# Side-chain swaps in an antibody Fv against a Streptomyces DUF6233 domain-containing protein

Target sequence: MNDLPADLPRLHVIRTWLDLQLQTVDEAIRAAEQQAEEDAAAPGWWVQWRRRRIGRPRTGVLHRTGCWLPGTPDLTATELVAALAEHGDRIETCPVCQPDRPEA

Starting Fv, numbered sequentially along each chain: VH: QVQLVESGGGVVQPGRSLRLSCAASGFTFDNYNDHWVRQAPGKGLEWVALINQGGSVKYYADSVKGRFTISRDNSKNTVYLQVNTLRAEDTALYYCARLVGYSSGGEDILRAYWGQGTLVTVSS VL: QSVLTQPPSVSAAPGQMVTISCSGSSSDINFIFGSWYQHLPGTAPKLLIYDSDDRASGIPDRFSGSKSGTSVTLGITGLQTGDEADYYCGTVDSKDKSEVFGGGTKLTVL

Predicted starting complex, target first:
């Protein structure tokens, strides 16, 4: 149950080793948090615009990264919110990839 | 312009395996997915499998799940179909096709390129 | 069980018009990404129509696509003898994330 030595010198060696392990974990946590922030800022959506019809507003289909149809994700969450505000319900949701929508 | 050339077909016994290849030439700026589509003698087209450009997204028809594996080597611009545990009903002309995504510049346009096919015959 | 149903054959004279229908058998069939392919004997299939009503590059405007309810239709006007081919509809089954084709329609130009 209690595996710790009773003497101060060995207790201090153990503490120093644990501090080094914590430092390694803290560095890994910081790297993971930075990667998650970079991923959240990356473009993750794209709009497939339908062929424009004379005299009619533009319509499209919203896709997520990794959809069945090939496309280049070029909208961040902020840019998508702006596009949805401009075009409203004229942008439909792809039934295959079923993209999530960020909050307005 | 993209050109696709399939290879690796042949006559094999049931239960054996083949690896089909689809070599692409030409440059593609836009995103694309690659497909395998087959046609059995006297039958219509049957979709078999899809792989995306990066190789991380793969889909299979129910008729081939667990037996066929699609893969790609982007350094060779080549898509593969490993066809295992072959059955008589897998006898078909196997096409590869590249579906190139929507281009920039005003209208989104989908383009499709097809090879001429490679024949797989499963005969005992 | 999603089967796309096409007529097995259609025919008309040169210069006339035909339509080829394609119906899905369940609500899992979605034609938002409906397609039409021409398959001439001895050649690779060729994309005619995508997204139900958009012509592929290089396809003449006498080929048209439309969607109505749970079906799509290919229209061909000004028929030419070179239009004799098999025609396939296709779409995506959104539940299984798989592509499906119809059984094909043989067009004869008499």
């Amino acid at each position: 149950m209690n595996d710790l030595p009773a003497d101060l010198p060995r207790l201090h060696v153990i503490r120093t080793w644990l501090d080094l392990q914590l430092q390694t974990v803290d560095e890994a946590i910081r790297a993971a948090e930075q990667q998650a922030e970079e991923d959240a800022a990356a473009p993750g959506w794209w709009v497939q615009w339908r062929r424009r019809r004379i005299g009619r507003p533009r319509t499209g289909v919203l896709h997520r990264t990794g959809c069945w149809l090939p496309g280049t994700p070029d909208l961040t969450a902020t840019e998508l919110v702006a596009a949805l505000a401009e075009h409203g319900d004229r942008i439909e949701t792809c039934p295959v990839c079923q993209p999530d929508r960020p909050e307005a | 312009q993209v050109q696709l050339v399939e290879s690796g077909g042949g006559v094999v016994q049931p239960g054996r395996s083949l690896r089909l290849s689809c070599a692409a030439s030409g440059f593609t700026f836009d995103n694309y997915n690659d497909h395998w589509v087959r046609q059995a003698p006297g039958k219509g087209l049957e979709w078999v499998a899809l792989i995306n450009q990066g190789g991380s997204v793969k889909y299979y028809a129910d008729s081939v799940k667990g037996r066929f594996t699609i893969s790609r080597d982007n350094s060779k611009n080549t898509v593969y179909l490993q066809v295992n545990t072959l059955r008589a009903e897998d006898t078909a002309l196997y096409y590869c096709a590249r579906l190139v995504g929507y281009s920039s510049g005003g209208e989104d346009i989908l383009r499709a390129y097809w090879g001429q096919g490679t024949l797989v015959t499963v005969s005992s | 069980q999603s089967v796309l149903t096409q007529p097995p054959s259609v025919s008309a004279a040169p210069g006339q018009m035909v339509t080829i229908s394609c119906s899905g058998s369940s609500s899992d069939i979605n034609f938002i990404f409906g397609s039409w392919y021409q398959h001439l004997p001895g050649t690779a299939p060729k994309l005619l129509i995508y997204d139900s009503d958009d012509r592929a590059s290089g396809i003449p405007d006498r080929f048209s696509g439309s969607k109505s309810g749970t079906s799509v239709t290919l229209g061909i006007t000004g028929l030419q003898t070179g239009d004799e081919a098999d025609y396939y509809c296709g779409t995506v089954d959104s539940k299984d994330k798989s592509e499906v084709f119809g059984g094909g329609t043989k067009l004869t130009v008499l």

All structures and effects on binding described here were computed, and none was measured experimentally.

## Heavy-chain Asn33Asp and light-chain Phe31Leu/Asp54Glu

Heavy-chain Asn33, in CDR-H1, hydrogen-bonded to the target's Trp68 backbone and lay against Pro70. Light-chain Phe31 had no stable partner, while Asp54 formed a salt bridge with target Arg51. The mutant ranked worse than the starting design, which remained the running best. No reliable pose emerged. Aspartate lacks asparagine's hydrogen-bond donor, a possible cause, though the swaps were not separated.

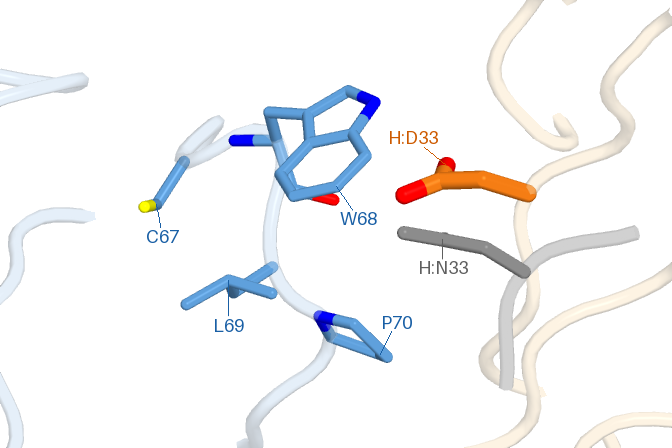
Heavy-chain Asn33Asp near target Trp68 and Pro70, with the old side chain gray, the new one orange and the target blue. In every panel, a dashed line is a polar contact in that particular model; the text follows the consensus of the predictions, so the two can differ.

## Light-chain Phe31Pro

Phe31, in CDR-L1, made no lasting contact with the target. Proline left the ranking essentially unchanged and was not kept. It found no partner either, suggesting that this side chain mattered little.

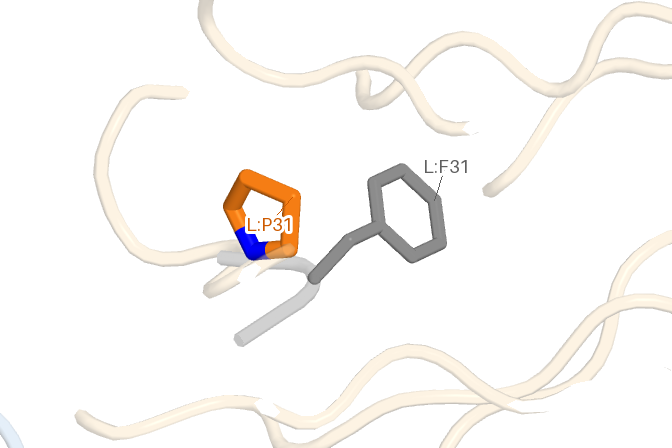
Light-chain Phe31Pro, with no target residue close enough to draw.

## Heavy-chain Asn33Leu/Leu110Pro and light-chain Ile32Val

Heavy-chain Asn33 bonded to the target's Trp68 backbone, and Leu110 in CDR-H3 grazed Pro70. Light-chain Ile32 rested on target Val61 and Pro95. The mutant ranked about level and was set aside. Leu33 gave up the hydrogen bond but covered Trp68, Leu69 and Pro70, perhaps an even trade. Pro110 had no steady contact, and Val32 kept isoleucine's partners.

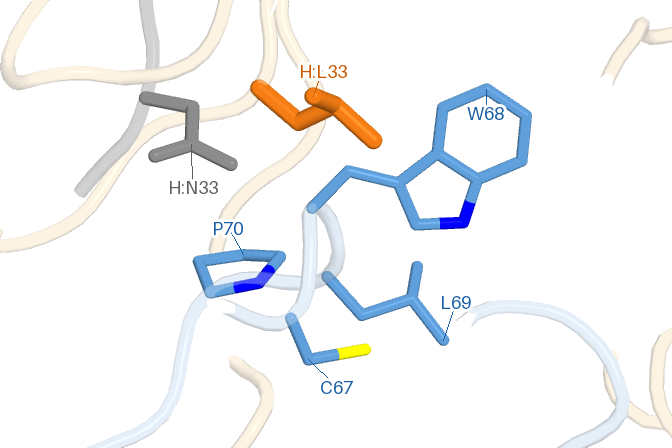
Heavy-chain Asn33Leu beside target Trp68, Leu69 and Pro70.

## Heavy-chain Glu107Asp

Glu107, in CDR-H3, had no consistent partner. Shortening it was expected neither to help nor to hurt, so glutamate stayed. Asp107 formed a salt bridge with target Arg58, but neighboring Asp108 lost its bond to the target's Trp49 backbone, possibly cancelling the gain.

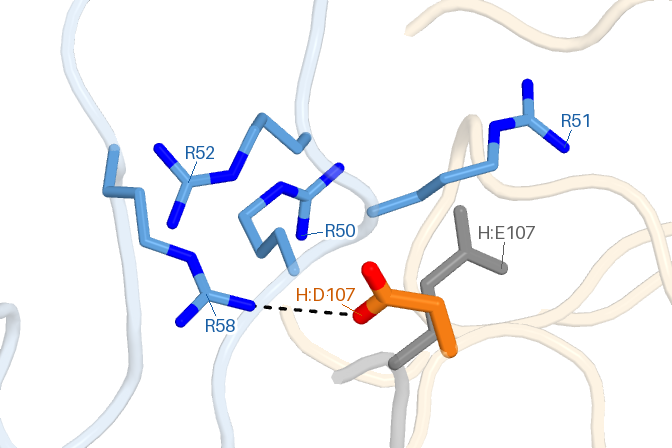
Heavy-chain Glu107Asp near target Arg50, Arg51, Arg52 and Arg58.

## Light-chain Ile32Leu

Ile32, in CDR-L1, lay on target Val61 and Pro95. Leucine made no appreciable difference to the ranking and was dropped. It touched the same residues, so this hydrophobic patch apparently accepted either shape.

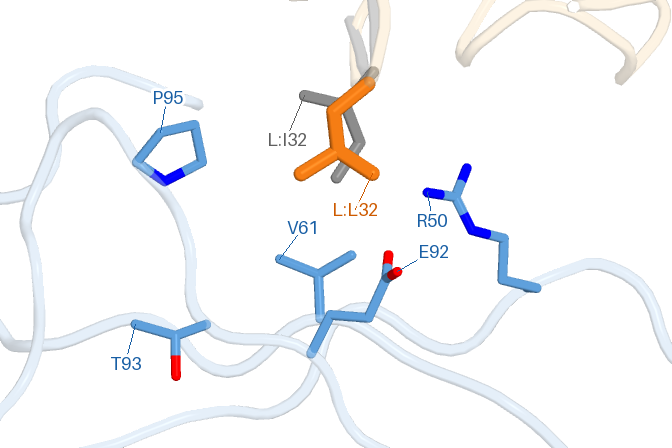
Light-chain Ile32Leu beside target Val61 and Pro95.

## Heavy-chain Asn33Thr

Asn33 sat on target Pro70 while bonding to the Trp68 backbone. Threonine was predicted to boost binding greatly, and this mutant became the running best. Thr33 kept the hydrogen bond and now pressed against Trp68, probably because its compact side chain offered both a hydroxyl and a methyl group. Contacts also shifted elsewhere: heavy-chain Glu107 reached target Arg51 and Arg52, and the light-chain Ile32 backbone bonded to Arg50.

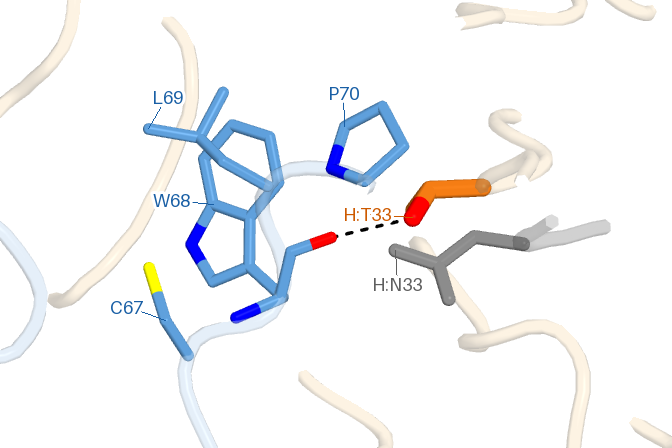
Heavy-chain Asn33Thr against target Trp68, Leu69 and Pro70.

## Heavy-chain Thr33Val and light-chain Phe33Ile/Ser98Ala

Heavy-chain Thr33 gripped target Trp68, which light-chain Ser98 only brushed. Light-chain Phe33, in CDR-L1, contacted target Gln48, Val61, His63, Leu69, Cys94 and Pro95. The mutant ranked far worse and was discarded. The model could not place it with confidence. Losing the threonine hydroxyl, the broad aromatic ring or both might have been responsible.

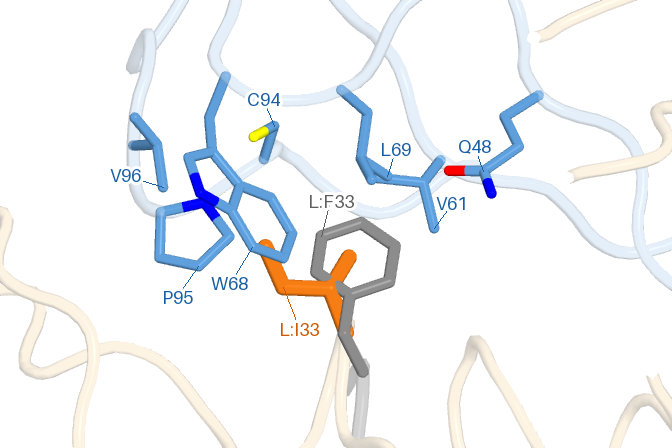
Light-chain Phe33Ile near target Gln48, Val61, Leu69, Cys94 and Pro95.

## Heavy-chain Val57Glu

Val57, in CDR-H2, skimmed target Gly66 and Trp68. Glutamate was expected to hurt and was not adopted. Glu57 only grazed Gly66, and CDR-H3 lost contacts with target Arg51, Arg52 and Arg58. An unpaired charge at this edge may have disturbed the fit.

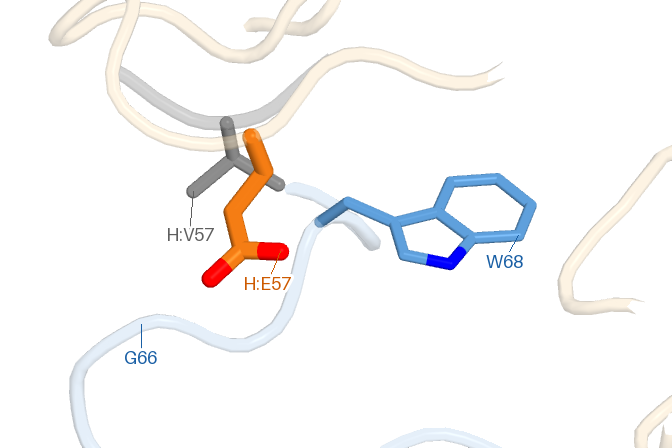
Heavy-chain Val57Glu near target Gly66 and Trp68.

## Heavy-chain Asp108Thr and light-chain Ile32Leu/Asp54Glu

Heavy-chain Asp108, in CDR-H3, lay loosely along the target strand from Val47 to Trp49. Light-chain Ile32 touched target Arg50, Val61, Glu92 and Pro95, and Asp54 in CDR-L2 paired with Arg53. Together the swaps were predicted to diminish binding, and none was retained. Thr108 bonded to the Trp49 backbone and Glu54 added Arg51, but Leu32 lost Arg50 and Glu92. Weaker contact with target Trp68 elsewhere may also have counted.

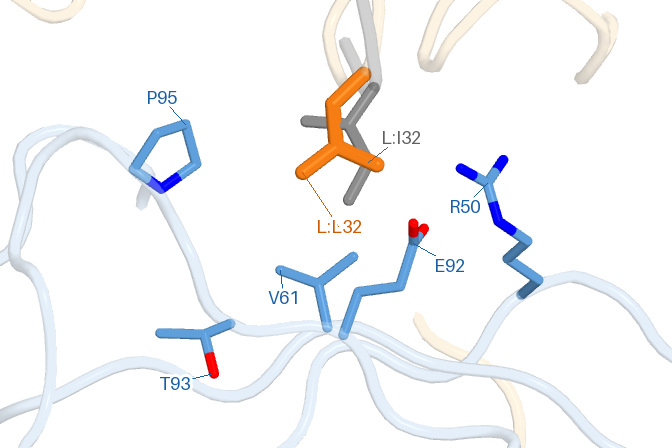
Light-chain Ile32Leu among target Arg50, Val61, Glu92 and Pro95.

## Heavy-chain Asp108Thr

Asp108, barely in contact with target Val47, Gln48 and Trp49, was now swapped alone. The mutant ranked worse, leaving the running best in place. Thr108 leaned on Gln48 and bonded to the Trp49 backbone through both its own backbone and its hydroxyl, while heavy-chain His35 lost target Trp68. The local gains did not explain the decline.

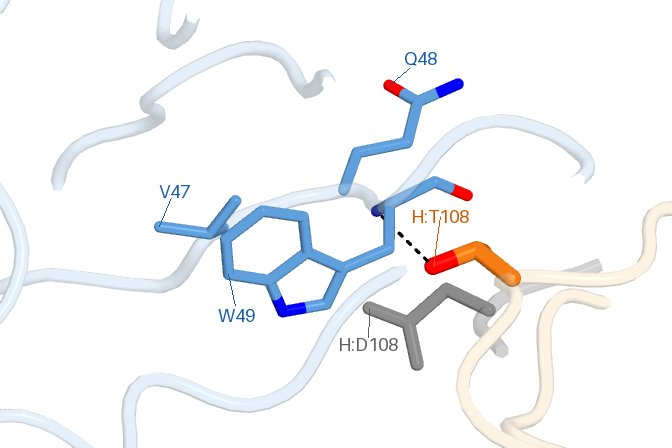
Heavy-chain Asp108Thr along target Val47, Gln48 and Trp49, with the old binder overlaid on the new pose.

## Heavy-chain Asp108Phe

The same loosely held Asp108 was replaced with an aromatic residue. Predicted binding hardly moved, and aspartate stayed. Phe108 covered target Trp46, Gln48 and Leu69 and paired backbones with Trp49. There seemed to be room for a ring, but the extra contact brought no evident benefit.

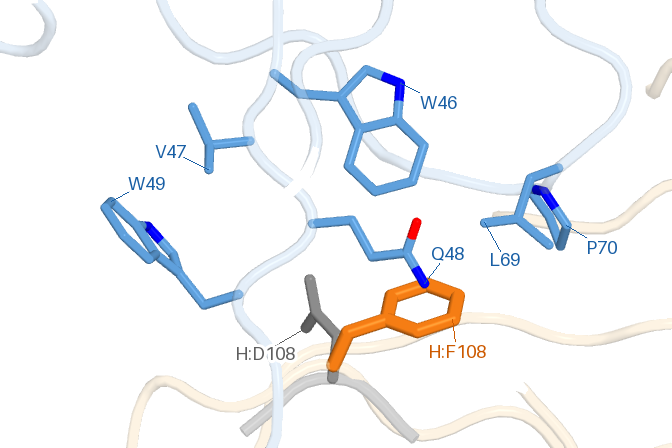
Heavy-chain Asp108Phe near target Trp46, Gln48, Trp49 and Leu69.

## Heavy-chain Thr33Asp/Val57Ile and light-chain Asp54Glu

Heavy-chain Thr33 held target Trp68, Val57 brushed Gly66 and Trp68, and light-chain Asp54 paired with Arg53. The combination was expected to hurt badly and was rejected. As with the earlier Asp33 mutant, no dependable pose was found. A carboxylate against the Trp68 backbone was a plausible culprit, although it was never tested alone.

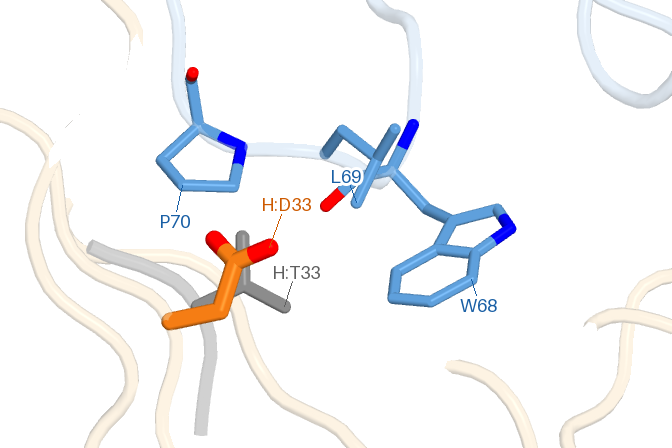
Heavy-chain Thr33Asp beside target Trp68, Leu69 and Pro70.

## Heavy-chain Asp108Thr/Leu110Phe and light-chain Asp54Glu

Heavy-chain Asp108 skimmed the target's Val47 to Trp49 strand, Leu110 grazed Pro70, and light-chain Asp54 paired with Arg53. This mutant ranked better and became the running best. Thr108 again bonded to Trp49, Phe110 spanned Gln48 and Pro70, and Glu54 engaged the backbone and charged side chain of Arg51. Since the other swaps had appeared in poorer mutants, the ring may have completed the fit, but Leu110Phe was never isolated.

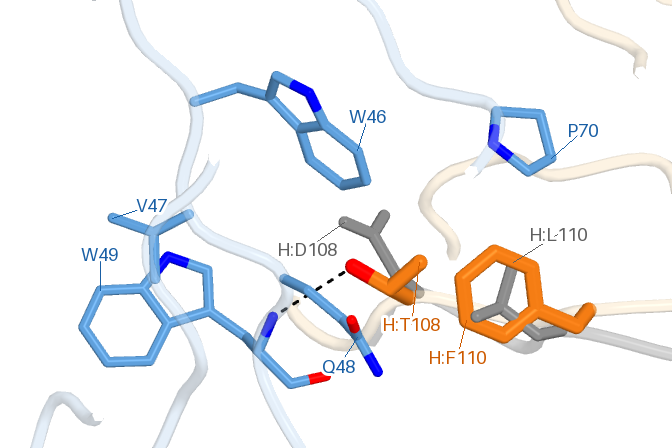
Heavy-chain Asp108Thr/Leu110Phe near target Gln48, Trp49 and Pro70.

## Heavy-chain Thr108Ser/Phe110Leu and light-chain Phe33Gly

Heavy-chain Thr108 contacted target Gln48 and Trp49, and Phe110 touched Gln48 and Pro70. Light-chain Phe33 covered target Val61, His63, Leu69, Cys94 and Pro95. Shrinking all three was predicted to diminish binding sharply, so the running best stood. The mutant had no trustworthy pose, probably because so much packing surface had gone, though no single swap could be blamed.

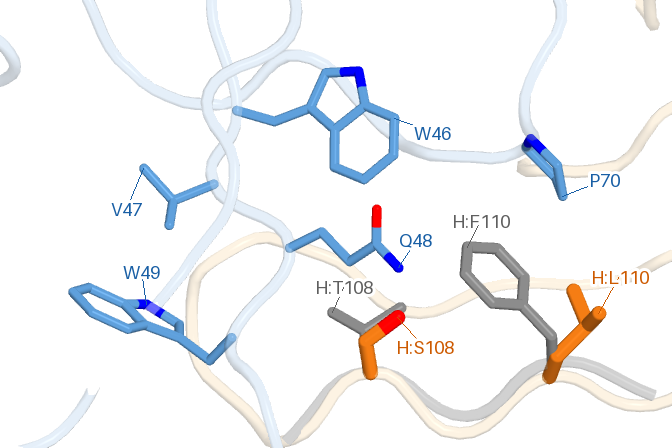
Heavy-chain Thr108Ser/Phe110Leu near target Gln48, Trp49 and Pro70.

## Heavy-chain Tyr59Leu/Gly101Ser/Glu107Tyr

Tyr59 in CDR-H2 rested on target Trp68. In CDR-H3, Gly101 grazed target Pro70 and Glu107 lay against Arg51. The swaps were expected to help, and the mutant took over as the running best. Ser101 sat against Pro70 and bonded to its backbone, while Tyr107 lay along Trp49, Arg50 and Arg51, hydrogen-bonding to the last. Aromatic rings often suit arginine-rich surfaces, and these gains together may have outweighed Leu59's slighter contact with Trp68.

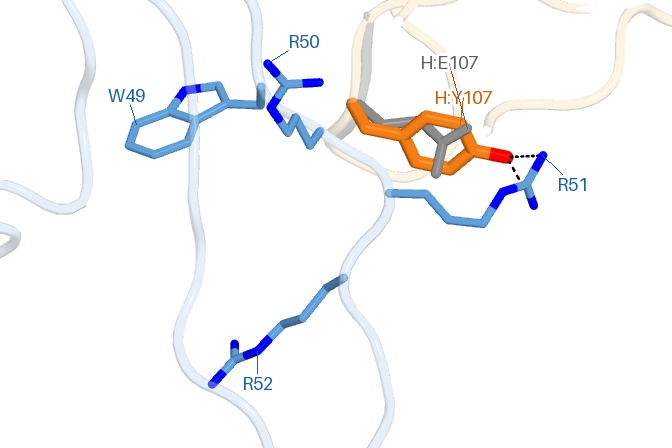
Heavy-chain Glu107Tyr beside target Trp49, Arg50 and Arg51.

## Heavy-chain Asn31Val and light-chain Ser94Trp/Lys97His

Heavy-chain Asn31, in CDR-H1, touched target Pro70 and Gly71 and bonded to Thr72. In CDR-L3, Ser94 brushed target Pro95 and Gln98, while Lys97 lay on Val96 and bonded to Trp68 through its own backbone. The mutant ranked worse and was not carried forward. Trp94 gained packing on Pro95, but Val31 lost the Thr72 bond and His97 barely reached its partners. The lost hydrogen bonds may have cost more than the ring returned.

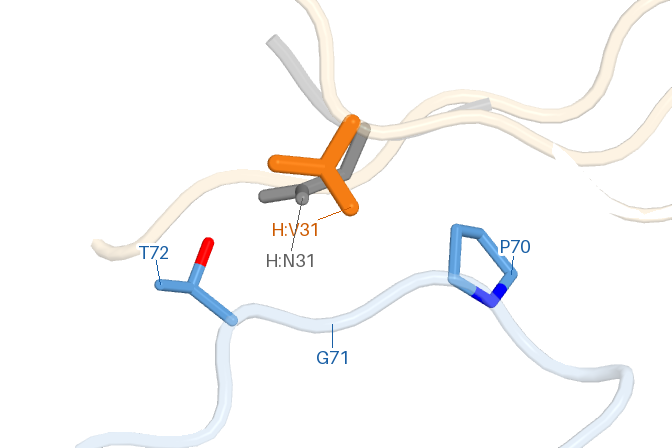
Heavy-chain Asn31Val near target Pro70, Gly71 and Thr72.

## Heavy-chain Ser101Phe

Ser101 nestled against target Pro70 and bonded to its backbone. Phenylalanine was predicted to diminish binding, so serine stayed. Phe101 reached Gln48, Leu69 and Pro70 but lost that bond. It probably crowded its heavy-chain neighbors too: Leu99 lost Pro70, Phe110 lost Gln48, and the Thr108 hydroxyl lost Trp49.

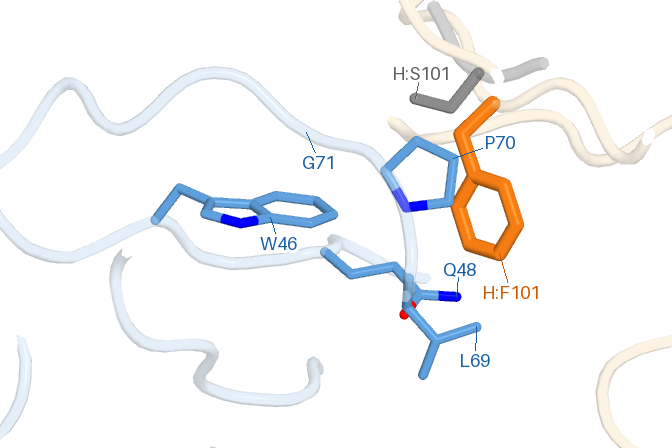
Heavy-chain Ser101Phe among target Gln48, Leu69 and Pro70.

## What the predictions favored

The overall best design carried heavy-chain Asn33Thr/Tyr59Leu/Gly101Ser/Glu107Tyr/Asp108Thr/Leu110Phe and light-chain Asp54Glu. It ranked far better than the start, with a confidently modeled interface.

Final sequence: VH: QVQLVESGGGVVQPGRSLRLSCAASGFTFDNYTDHWVRQAPGKGLEWVALINQGGSVKLYADSVKGRFTISRDNSKNTVYLQVNTLRAEDTALYYCARLVSYSSGGYTIFRAYWGQGTLVTVSS VL: QSVLTQPPSVSAAPGQMVTISCSGSSSDINFIFGSWYQHLPGTAPKLLIYDSDERASGIPDRFSGSKSGTSVTLGITGLQTGDEADYYCGTVDSKDKSEVFGGGTKLTVL

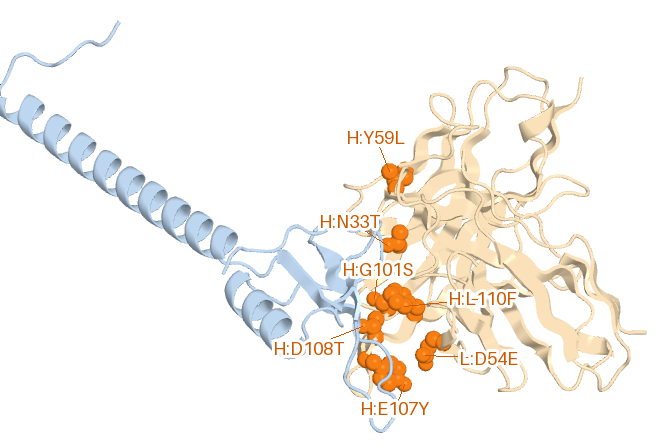
The whole final complex, with the target pale blue, the binder pale orange and side chains that differ from the start as orange spheres.

Along the target's Trp68 to Thr72 loop, the predictions favored small hydrogen-bonding side chains: heavy-chain Thr33 most clearly, alongside Ser101 and Asn31. Heavy-chain His35 and Leu50 and light-chain Val92, Lys97 and Glu99 also surrounded Trp68.

The surface around target Val61 and Pro95 appeared to suit an aliphatic residue at light-chain 32 and a broad ring at light-chain 33. From target Gln48 to Arg51, the preferred set was heavy-chain Tyr107, Thr108 and Phe110 with acidic light-chain Asp51 and Glu54. Its new members helped as parts of combinations, and Thr108 alone ranked worse.

The changes to avoid were glutamate at heavy-chain 57 and a bulky ring at heavy-chain 101. On less direct evidence, the predictions also disfavored aspartate at heavy-chain 33 and shrinking light-chain Phe33.